# Changing an antibody Fv against the swinepox virus K3 homolog

The target, swinepox virus protein K3 homolog: MSTMNTLAFCYGLPNINDITQGIIFVRNNIFYSYLTDYAMEACILNYINIRADKIEDLKKSLVGKTISVRVIRVDVLKGYIDVSIV

The starting Fv, numbered sequentially along each chain: VH: QVQLLESGGKLVKPGGSLRLSCAASGFTFSYNDMIWIRQAPGKGLEWISYISANGILKIYADSLMGRFTISRDNAKNSLYLQMNSLRTEDTAVYYCARINIGPSSRGDYVYYGFHWGQGTLVTVSS VL: DIVMTQSPLSLPVTPGEPASISCRSSQSLVSIYGENLLEWYLQKPGQSPQLLIYLASNRASGVPDRFSGSGSGTDFTLKISRVEAEDAGVYYCMQRYMKPFTFGGGTKVEIK

This is the structural model for those sequences.
């Protein structure tokens, strides 16, 4: 865990296959989920590289919403978490 | 044992409608994105439609021109394809498929491969 | 949509000889993790397609080591080092980079 996290409460890491809540946001046309229970961002694998004509409609329907996600991968060394919207 | 079983394929006249079903078992259906793929006799594989696990994202091949609708019922572990305004070129075996997630050779989880059903034949002919 | 172009369309092969199938995509298939999101399938007559290669070069479980995949970015190759009779069928590449996932046109491998 990087020293950047010492300024907040230490959050646990999710386990693979856990269902948790995430707030959806977009960065560079990639959909992410902020995992509120873990204070971590996760890439949404089932919404990666969506065709450009679908992205704006999806932003309107998803951004800012809290949605259930399933944890697919946790890479502690690289700080990557990947999820799938379920 | 993961199983996908398509049904509803039959002979239909041009301009008609048909609904295909795919019954899923052996896995948590509501966690998985699903697709329909077809193959005309003697031809290659053609992606038809995709639906996300929660049903919010639906994507269709442009060649369908709005004639097909994908849907799912997660409570019934079922995937559907409603086909309207059928044409002779829609004659094909229709497969439902699950998009797999699994460990890579490095232990990461990646999307790879499909689990395919056995297909159901739709024939569109006068 | 990403267009996948295969060559050749038909490939007659003498048993025991090597075979090579080319697949080209209309754009790069490299993921944010540096992975080439390209798969190879074999469809034998009367069967559903079966996965041979994923991530461009990894053999799926149970696939013989005479099958190998290579390439990156937009250019990919499937090689069979010594073709056997059971290898006959239609081979497809498919990109997993962007939905909708799309297939190459297929290469029919026939044993002479």
């Amino acid at each position: 865990m990087s020293t950047m996290n010492t300024l907040a409460f230490c959050y646990g890491l999710p386990n693979i296959n856990d269902i948790t809540q995430g707030i959806i946001f977009v960065r560079n046309n990639i959909f992410y989920s902020y995992l509120t229970d873990y204070a971590m961002e996760a890439c949404i694998l089932n919404y990666i590289n969506i065709r450009a004509d679908k992205i704006e409609d999806l932003k309107k329907s998803l951004v800012g919403k809290t949605i259930s996600v399933r944890v697919i991968r946790v890479d502690v060394l690289k700080g990557y978490i990947d999820v799938s919207i379920v | 044992q993961v199983q996908l079983l398509e049904s509803g394929g039959k002979l239909v006249k041009p301009g008609g409608s048909l609904r295909l079903s795919c019954a899923a078992s052996g896995f948590t259906f509501s966690y998985n994105d699903m697709i329909w793929i077809r193959q005309a006799p003697g031809k290659g594989l053609e992606w038809i439609s995709y639906i996300s696990a929660n049903g919010i994202l639906k994507i269709y091949a442009d060649s369908l021109m709005g004639r097909f609708t994908i849907s799912r019922d997660n409570a019934k572990n079922s995937l559907y394809l409603q086909m309207n305004s059928l044409r002779t070129e829609d004659t094909a075996v229709y497969y439902c498929a699950r998009i797999n997630i699994g460990p890579s050779s490095r232990g990461d989880y990646v999307y790879y491969g499909f689990h395919w059903g056995q297909g159901t034949l739709v024939t569109v002919s006068s | 949509d990403i267009v996948m172009t295969q060559s050749p369309l038909s490939l007659p092969v003498t048993p025991g000889e090597p075979a090579s199938i080319s697949c080209r995509s209309s754009q790069s298939l490299v993921s944010i993790y540096g992975e080439n999101l390209l798969e190879w399938y074999l469809q034998k007559p009367g069967q559903s397609p079966q996965l041979l290669i994923y991530l461009a070069s990894n053999r799926a479980s149970g696939v013989p080591d005479r099958f190998s995949g290579s390439g990156s970015g937009t250019d990919f190759t499937l090689k069979i080092s010594r073709v056997e009779a059971e290898d006959a069928g239609v081979y497809y590449c498919m990109q997993r980079y962007m939905k909708p996932f799309t297939f190459g046109g297929g290469t029919k491998v026939e044993i002479k």

All structures and outcomes were computed, not measured, with each effect judged by comparing predicted interfaces.

## 1. Heavy-chain Asn54, Ile101 and Asp108

Leucine in place of Asn54 (CDR-H2), valine in place of Ile101 and leucine in place of Asp108 (both CDR-H3) sharply decreased predicted affinity. No reliable pose emerged. Asn54 had grazed the target, Ile101 had rested against target Ile72, and Asp108 had paired with target Arg73. Leucine cannot form that salt bridge, a plausible contributor.

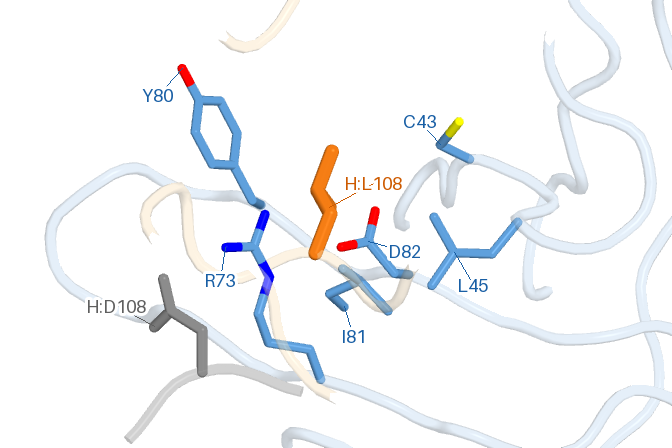
Leucine (orange) in place of heavy-chain Asp108 (gray), overlaid on the earlier pose with target Arg73, Tyr80 and Asp82 (blue). Here and below, any dashes link polar atoms that lie close in one sampled model; the text goes by what most predictions agree on, which may be fewer bonds.

## 2. Heavy-chain Tyr31, Asp33 and Ser52

This candidate, with lysine in place of Tyr31, glycine in place of Asp33 (both CDR-H1) and alanine in place of Ser52 (CDR-H2), was computed to be very unfavorable. Its placement was uncertain. It gave up a ring against target Ile19, Arg70 and Val86, along with the groups hydrogen-bonding to target Asn46 and Tyr47.

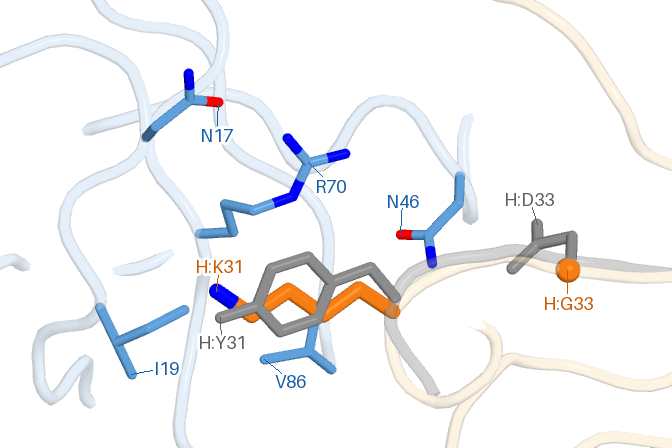
Heavy-chain Lys31 and Gly33 on the earlier pose, with target Ile19, Asn46, Arg70 and Val86.

## 3. Heavy-chain Ser30, Tyr109 and Tyr111

With arginine in place of Ser30 (CDR-H1), leucine in place of Tyr109 and phenylalanine in place of Tyr111 (both CDR-H3), predicted affinity increased. All were carried forward.

Leu109 kept tyrosine's contacts with target Ile16 and Ile72, added Asn17 and Arg70, and formed a backbone hydrogen bond with Ile72. Perhaps the smaller side chain let the loop settle closer. Phe111 touched the target more lightly than tyrosine had, while Arg30, like serine, only brushed target Val86.

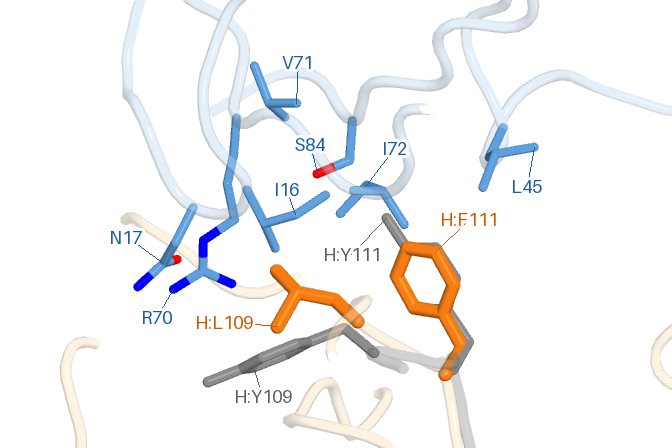
Heavy-chain Leu109 and Phe111, with the old binder overlaid on the new pose, beside target Ile16, Leu45, Arg70 and Ile72.

## 4. Heavy-chain Tyr50 and light-chain Glu35

Predicted affinity fell steeply with leucine in place of heavy-chain Tyr50 (CDR-H2) and valine in place of light-chain Glu35 (CDR-L1). The pose became unreliable. Neither nonpolar side chain could replace Tyr50's hydrogen bond to target Asn46 or Glu35's salt bridge with target Arg73.

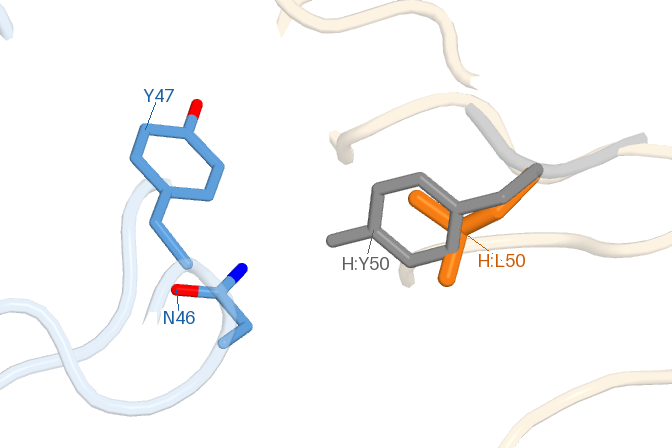
Heavy-chain Leu50 on the earlier pose, with target Asn46 and Tyr47.

## 5. Light-chain Tyr33

Glycine in place of Tyr33 (CDR-L1) was computed to be highly unfavorable, leaving no dependable pose. Tyrosine had lain against target Arg73 and Tyr80 and hydrogen-bonded to Asp82. Since this change stood alone, it suggested that the position needed a side chain reaching that patch.

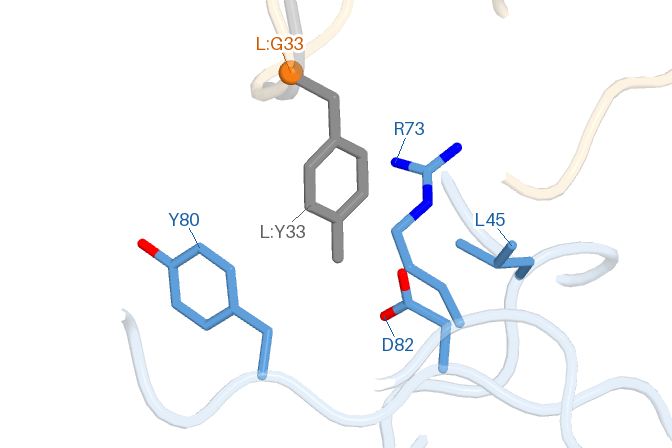
Light-chain Gly33 on the earlier pose, with target Arg73, Tyr80 and Asp82.

## 6. Heavy-chain Tyr31, Asn54 and Ile59

Glutamine in place of Tyr31, with tyrosine in place of both Asn54 and Ile59 (CDR-H2), greatly decreased predicted affinity. No trustworthy complex resulted. Tyr31 had contacted target Val86, Asn54 had met Ile85 and Val86, and Ile59 had met Ile50 and Lys54. The new rings may have crowded these sites.

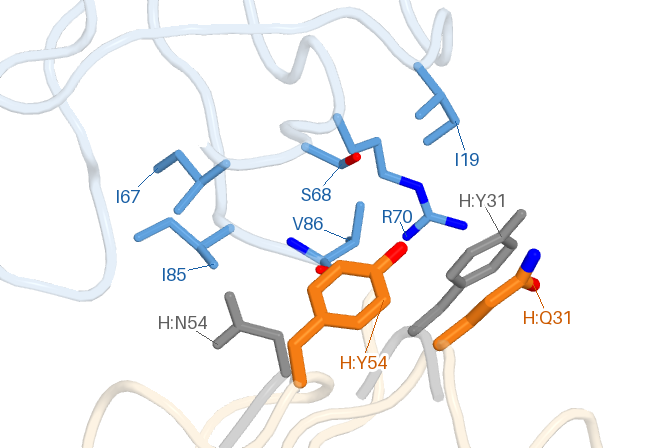
Heavy-chain Gln31 and Tyr54 on the earlier pose, with target Ile19, Ile85 and Val86.

## 7. Light-chain Tyr33

Arginine in place of Tyr33 increased predicted affinity, and this candidate became the running best. Arginine retained the contacts with target Arg73 and Tyr80 and turned the hydrogen bond with Asp82 into a salt bridge. That pairing apparently outweighed the like charge of nearby Arg73. Neighboring light-chain Ile32 also gained contact with target Ile48.

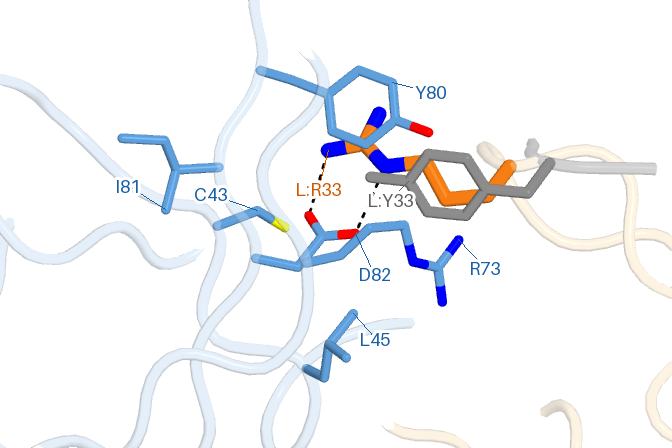
Arginine in place of light-chain Tyr33, with target Arg73, Tyr80 and Asp82.

## 8. Heavy-chain Ile99 and light-chain Phe101

A large decrease in predicted affinity followed leucine in place of heavy-chain Ile99 (CDR-H3) and tyrosine in place of light-chain Phe101 (CDR-L3). Neither position consistently touched the target, before or after. However, the pose moved, separating heavy-chain Ile59 and Tyr60 from target Lys54, so the effect was probably indirect.

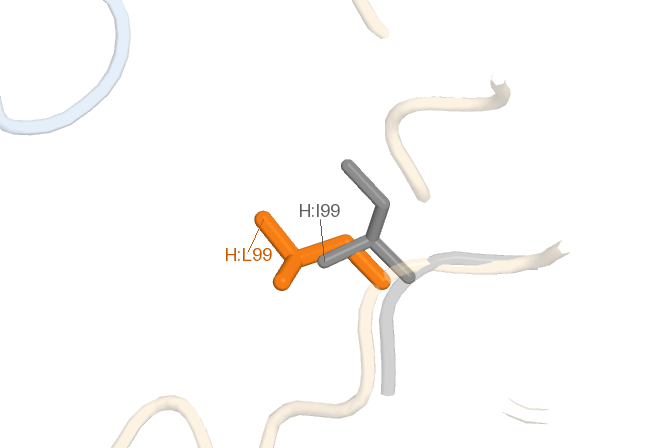
Leucine in place of heavy-chain Ile99, with no target residue near enough to show.

## 9. Heavy-chain Asp33 and Ile101

Leucine in place of both Asp33 and Ile101 was computed to be strongly unfavorable, and the pose was uncertain. Leucine could not maintain Asp33's hydrogen bond to target Asn46, and its different branching may have fitted target Ile72 less well than Ile101 did.

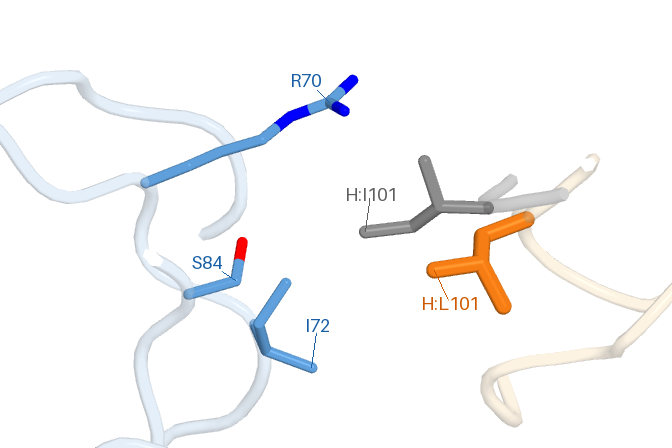
Heavy-chain Leu101 on the earlier pose, with target Arg70, Ile72 and Ser84.

## 10. Heavy-chain Asn32 and Ser105

Histidine in place of Asn32 (CDR-H1) and glutamate in place of Ser105 (CDR-H3) left predicted affinity essentially unchanged. Neither old nor new residues made lasting target contact, although heavy-chain Tyr31 regained target Ile19. The running best stayed.

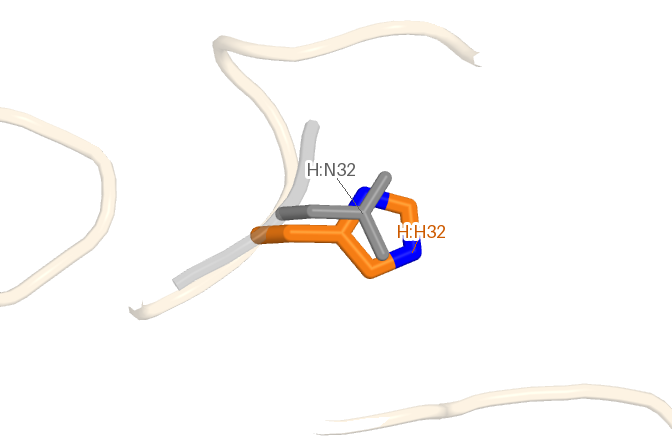
Histidine in place of heavy-chain Asn32, with no target residue within drawing range.

## 11. Heavy-chain Ser52

Predicted affinity dropped sharply with glycine in place of Ser52, and no convincing pose remained. Serine had no persistent target contact in the running best, so the contacts did not explain this result.

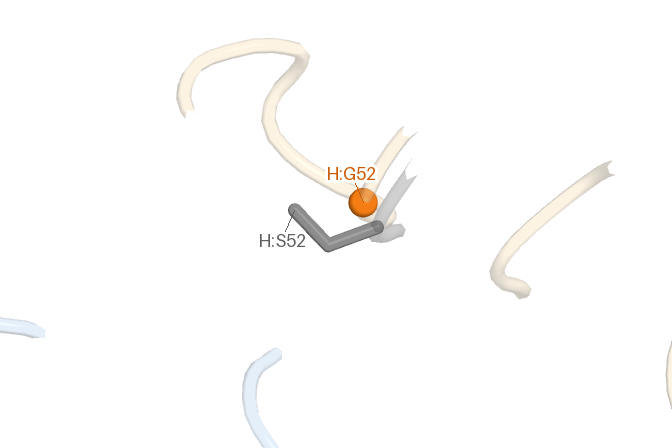
Heavy-chain Gly52 on the earlier pose, with no target residue close enough to show.

## 12. Heavy-chain Ile59 and Phe111, light-chain Arg33

Valine in place of heavy-chain Ile59, alanine in place of heavy-chain Phe111 and glycine in place of light-chain Arg33 were together computed to be very unfavorable. The Fv could not be placed reliably. These changes trimmed side chains that had met target Ile50 and Lys54, Leu45, and Asp82, respectively. Glycine at position 33 had already been costly alone.

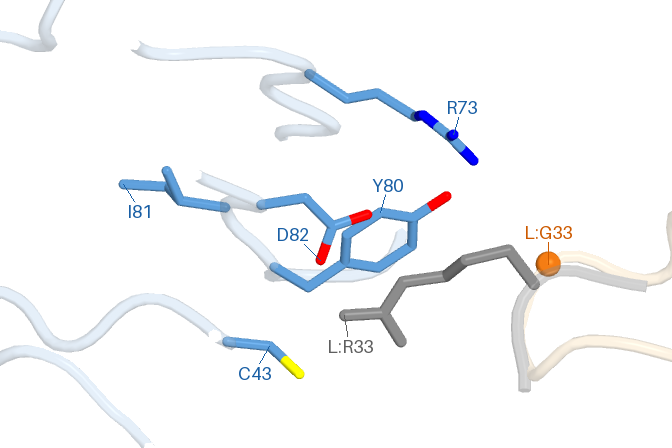
Light-chain Gly33 on the earlier pose, with target Arg73, Tyr80 and Asp82.

## 13. Heavy-chain Asp108 and light-chain Glu35

With serine in place of heavy-chain Asp108 and asparagine in place of light-chain Glu35, predicted affinity decreased greatly. The pose was again doubtful. Both acids had formed salt bridges with target Arg73, so neutral polar groups seemed inadequate there, particularly with light-chain Arg33 adding positive charge nearby.

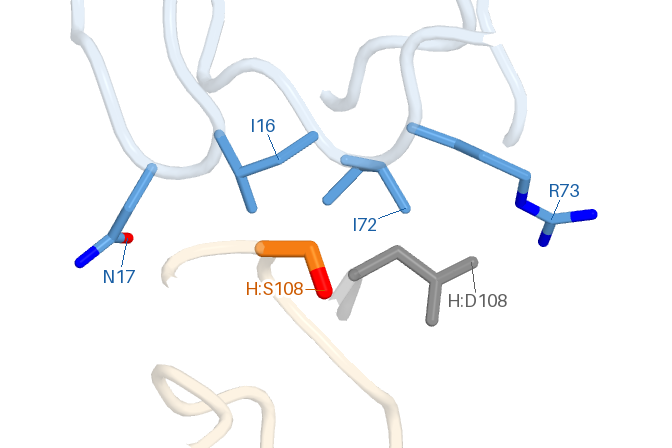
Heavy-chain Ser108 on the earlier pose, with target Ile72 and Arg73.

## 14. Heavy-chain Val110 and light-chain Phe101

Predicted affinity held about level with isoleucine in place of heavy-chain Val110 (CDR-H3) and tyrosine in place of light-chain Phe101. The longer isoleucine just reached target Arg73, which valine had not, while position 101 still made no stable contact. Neither change was kept.

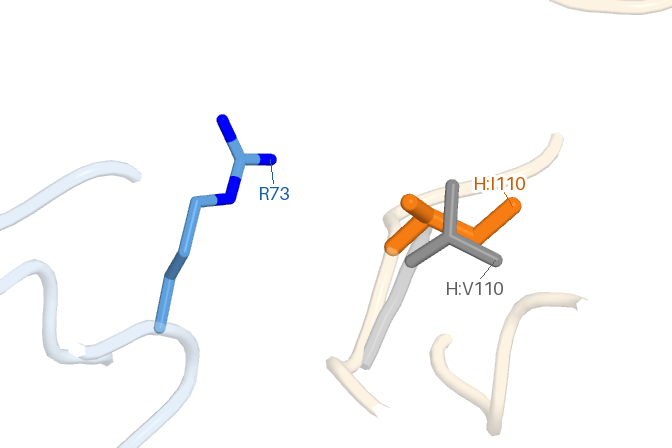
Isoleucine in place of heavy-chain Val110, with target Arg73.

## 15. Heavy-chain Tyr50, Arg106 and Asp108

Phenylalanine in place of Tyr50, alanine in place of Arg106 (CDR-H3) and threonine in place of Asp108 caused a steep decrease in predicted affinity. No credible pose emerged. Tyr50 had only grazed target Asn46. Removing Arg106 might have eased repulsion from target Arg73, but Asp108's salt bridge was sacrificed too.

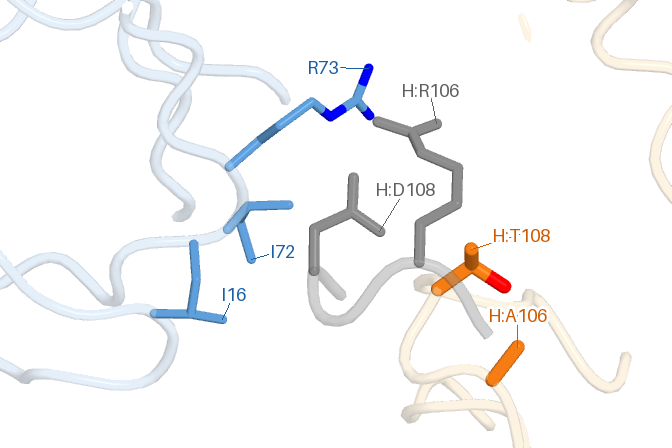
Heavy-chain Thr108 and Ala106 on the earlier pose, with target Ile16, Ile72 and Arg73.

## 16. Heavy-chain Ala53 and Gly107, light-chain Arg33

Glycine in place of heavy-chain Ala53 (CDR-H2), aspartate in place of heavy-chain Gly107 (CDR-H3) and tryptophan in place of light-chain Arg33 were computed to be highly unfavorable. The heavy-chain positions lost contact with target Val86 and Ile16, respectively. Tryptophan lay against target Ile48, abandoning Tyr80 and the Asp82 salt bridge, which suggested that bulk alone was insufficient.

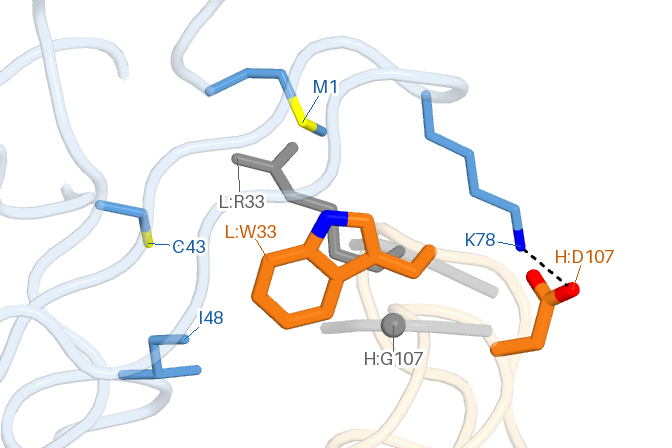
Light-chain Trp33 and heavy-chain Asp107, with the old binder overlaid on the new pose, beside target Cys43, Ile48 and Lys78.

## 17. Heavy-chain Ser52, Ser105 and Val110

Glycine in place of Ser52, glutamate in place of Ser105 and isoleucine in place of Val110 increased predicted affinity, giving a new running best. Gly52 now skimmed target Tyr47 and Ile110 skimmed Arg73, while Glu105 made no regular contact. These light touches hardly explained the gain. Gly52 had been very unfavorable alone and the others had appeared in neutral candidates, so context evidently mattered.

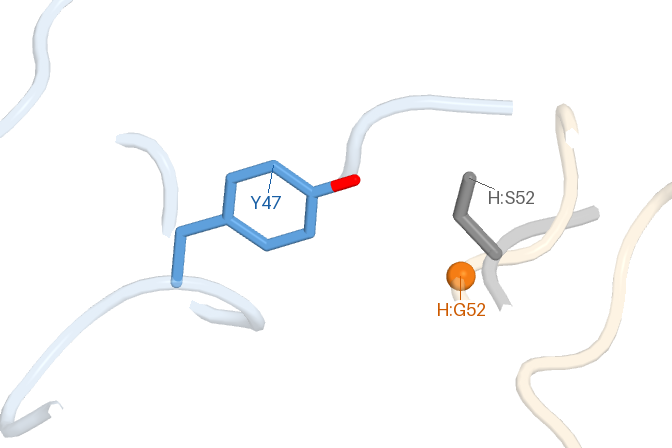
Glycine in place of heavy-chain Ser52, with target Tyr47.

## 18. Heavy-chain Ile99 and light-chain Ser31

Leucine in place of heavy-chain Ile99 and aspartate in place of light-chain Ser31 (CDR-L1) were computed to be favorable, and both were kept. Leu99 newly brushed target Asn46, while Asp31, like serine, lacked stable contact. Elsewhere, heavy-chain Ile56 gained target Ser61 and Ile59 gained Ile50 and Leu58, although light-chain Glu35 lost its salt bridge. Improved seating of CDR-H2 may have helped. Given candidate 8, Leu99 could not be credited on its own.

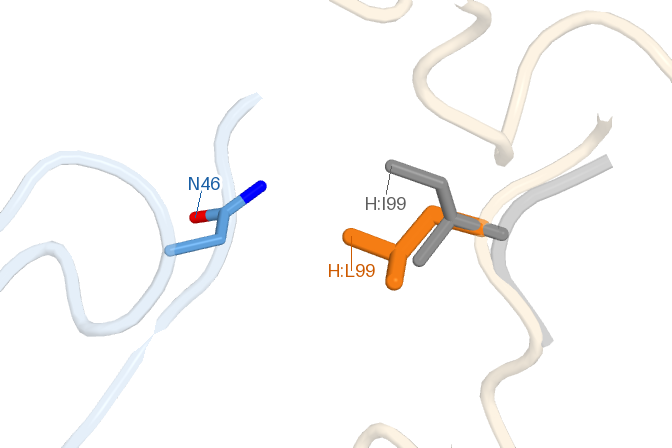
Leucine in place of heavy-chain Ile99, with target Asn46.

## What the predictions favored

Candidate 18 was the overall best, with a confidently modelled interface and predicted affinity far above the start. It carried heavy-chain Arg30, Gly52, Leu99, Glu105, Leu109, Ile110 and Phe111, and light-chain Asp31 and Arg33.

Its sequence: VH: QVQLLESGGKLVKPGGSLRLSCAASGFTFRYNDMIWIRQAPGKGLEWISYIGANGILKIYADSLMGRFTISRDNAKNSLYLQMNSLRTEDTAVYYCARLNIGPSERGDLIFYGFHWGQGTLVTVSS VL: DIVMTQSPLSLPVTPGEPASISCRSSQSLVDIRGENLLEWYLQKPGQSPQLLIYLASNRASGVPDRFSGSGSGTDFTLKISRVEAEDAGVYYCMQRYMKPFTFGGGTKVEIK

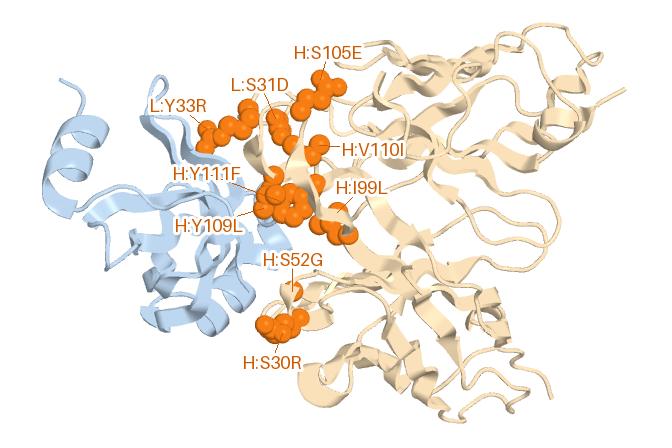
The final complex, with the target pale blue, the binder pale orange and changed side chains as orange spheres.

The predictions favored complementary charges. Light-chain Arg33 reached target Asp82, and heavy-chain Asp108 paired with target Arg73. Heavy-chain Asp62 and light-chain Asp1, both in the framework and never varied, paired with target Arg51.

Nonpolar side chains carried much of the remaining interface. In the heavy chain, Ile101, Leu109 and Phe111 gathered around target Ile72, and Tyr31 covered target Ile19 and Val86. Heavy-chain Ile56, Leu57 and Ile59 lined the target surface around Ile50, Leu58 and Leu62. The target loop from Asn46 to Arg51 took hydrogen bonds from heavy-chain Asp33 and light-chain Lys99.

The clearest change to avoid was glycine at light-chain position 33. Every candidate that replaced heavy-chain Tyr31, Asp33, Tyr50, Ile59, Ile101 or Asp108 was also computed to be much worse, though always alongside other changes. The predictions thus favored keeping those residues, and judging changes with little direct contact only in combination with the rest of the design.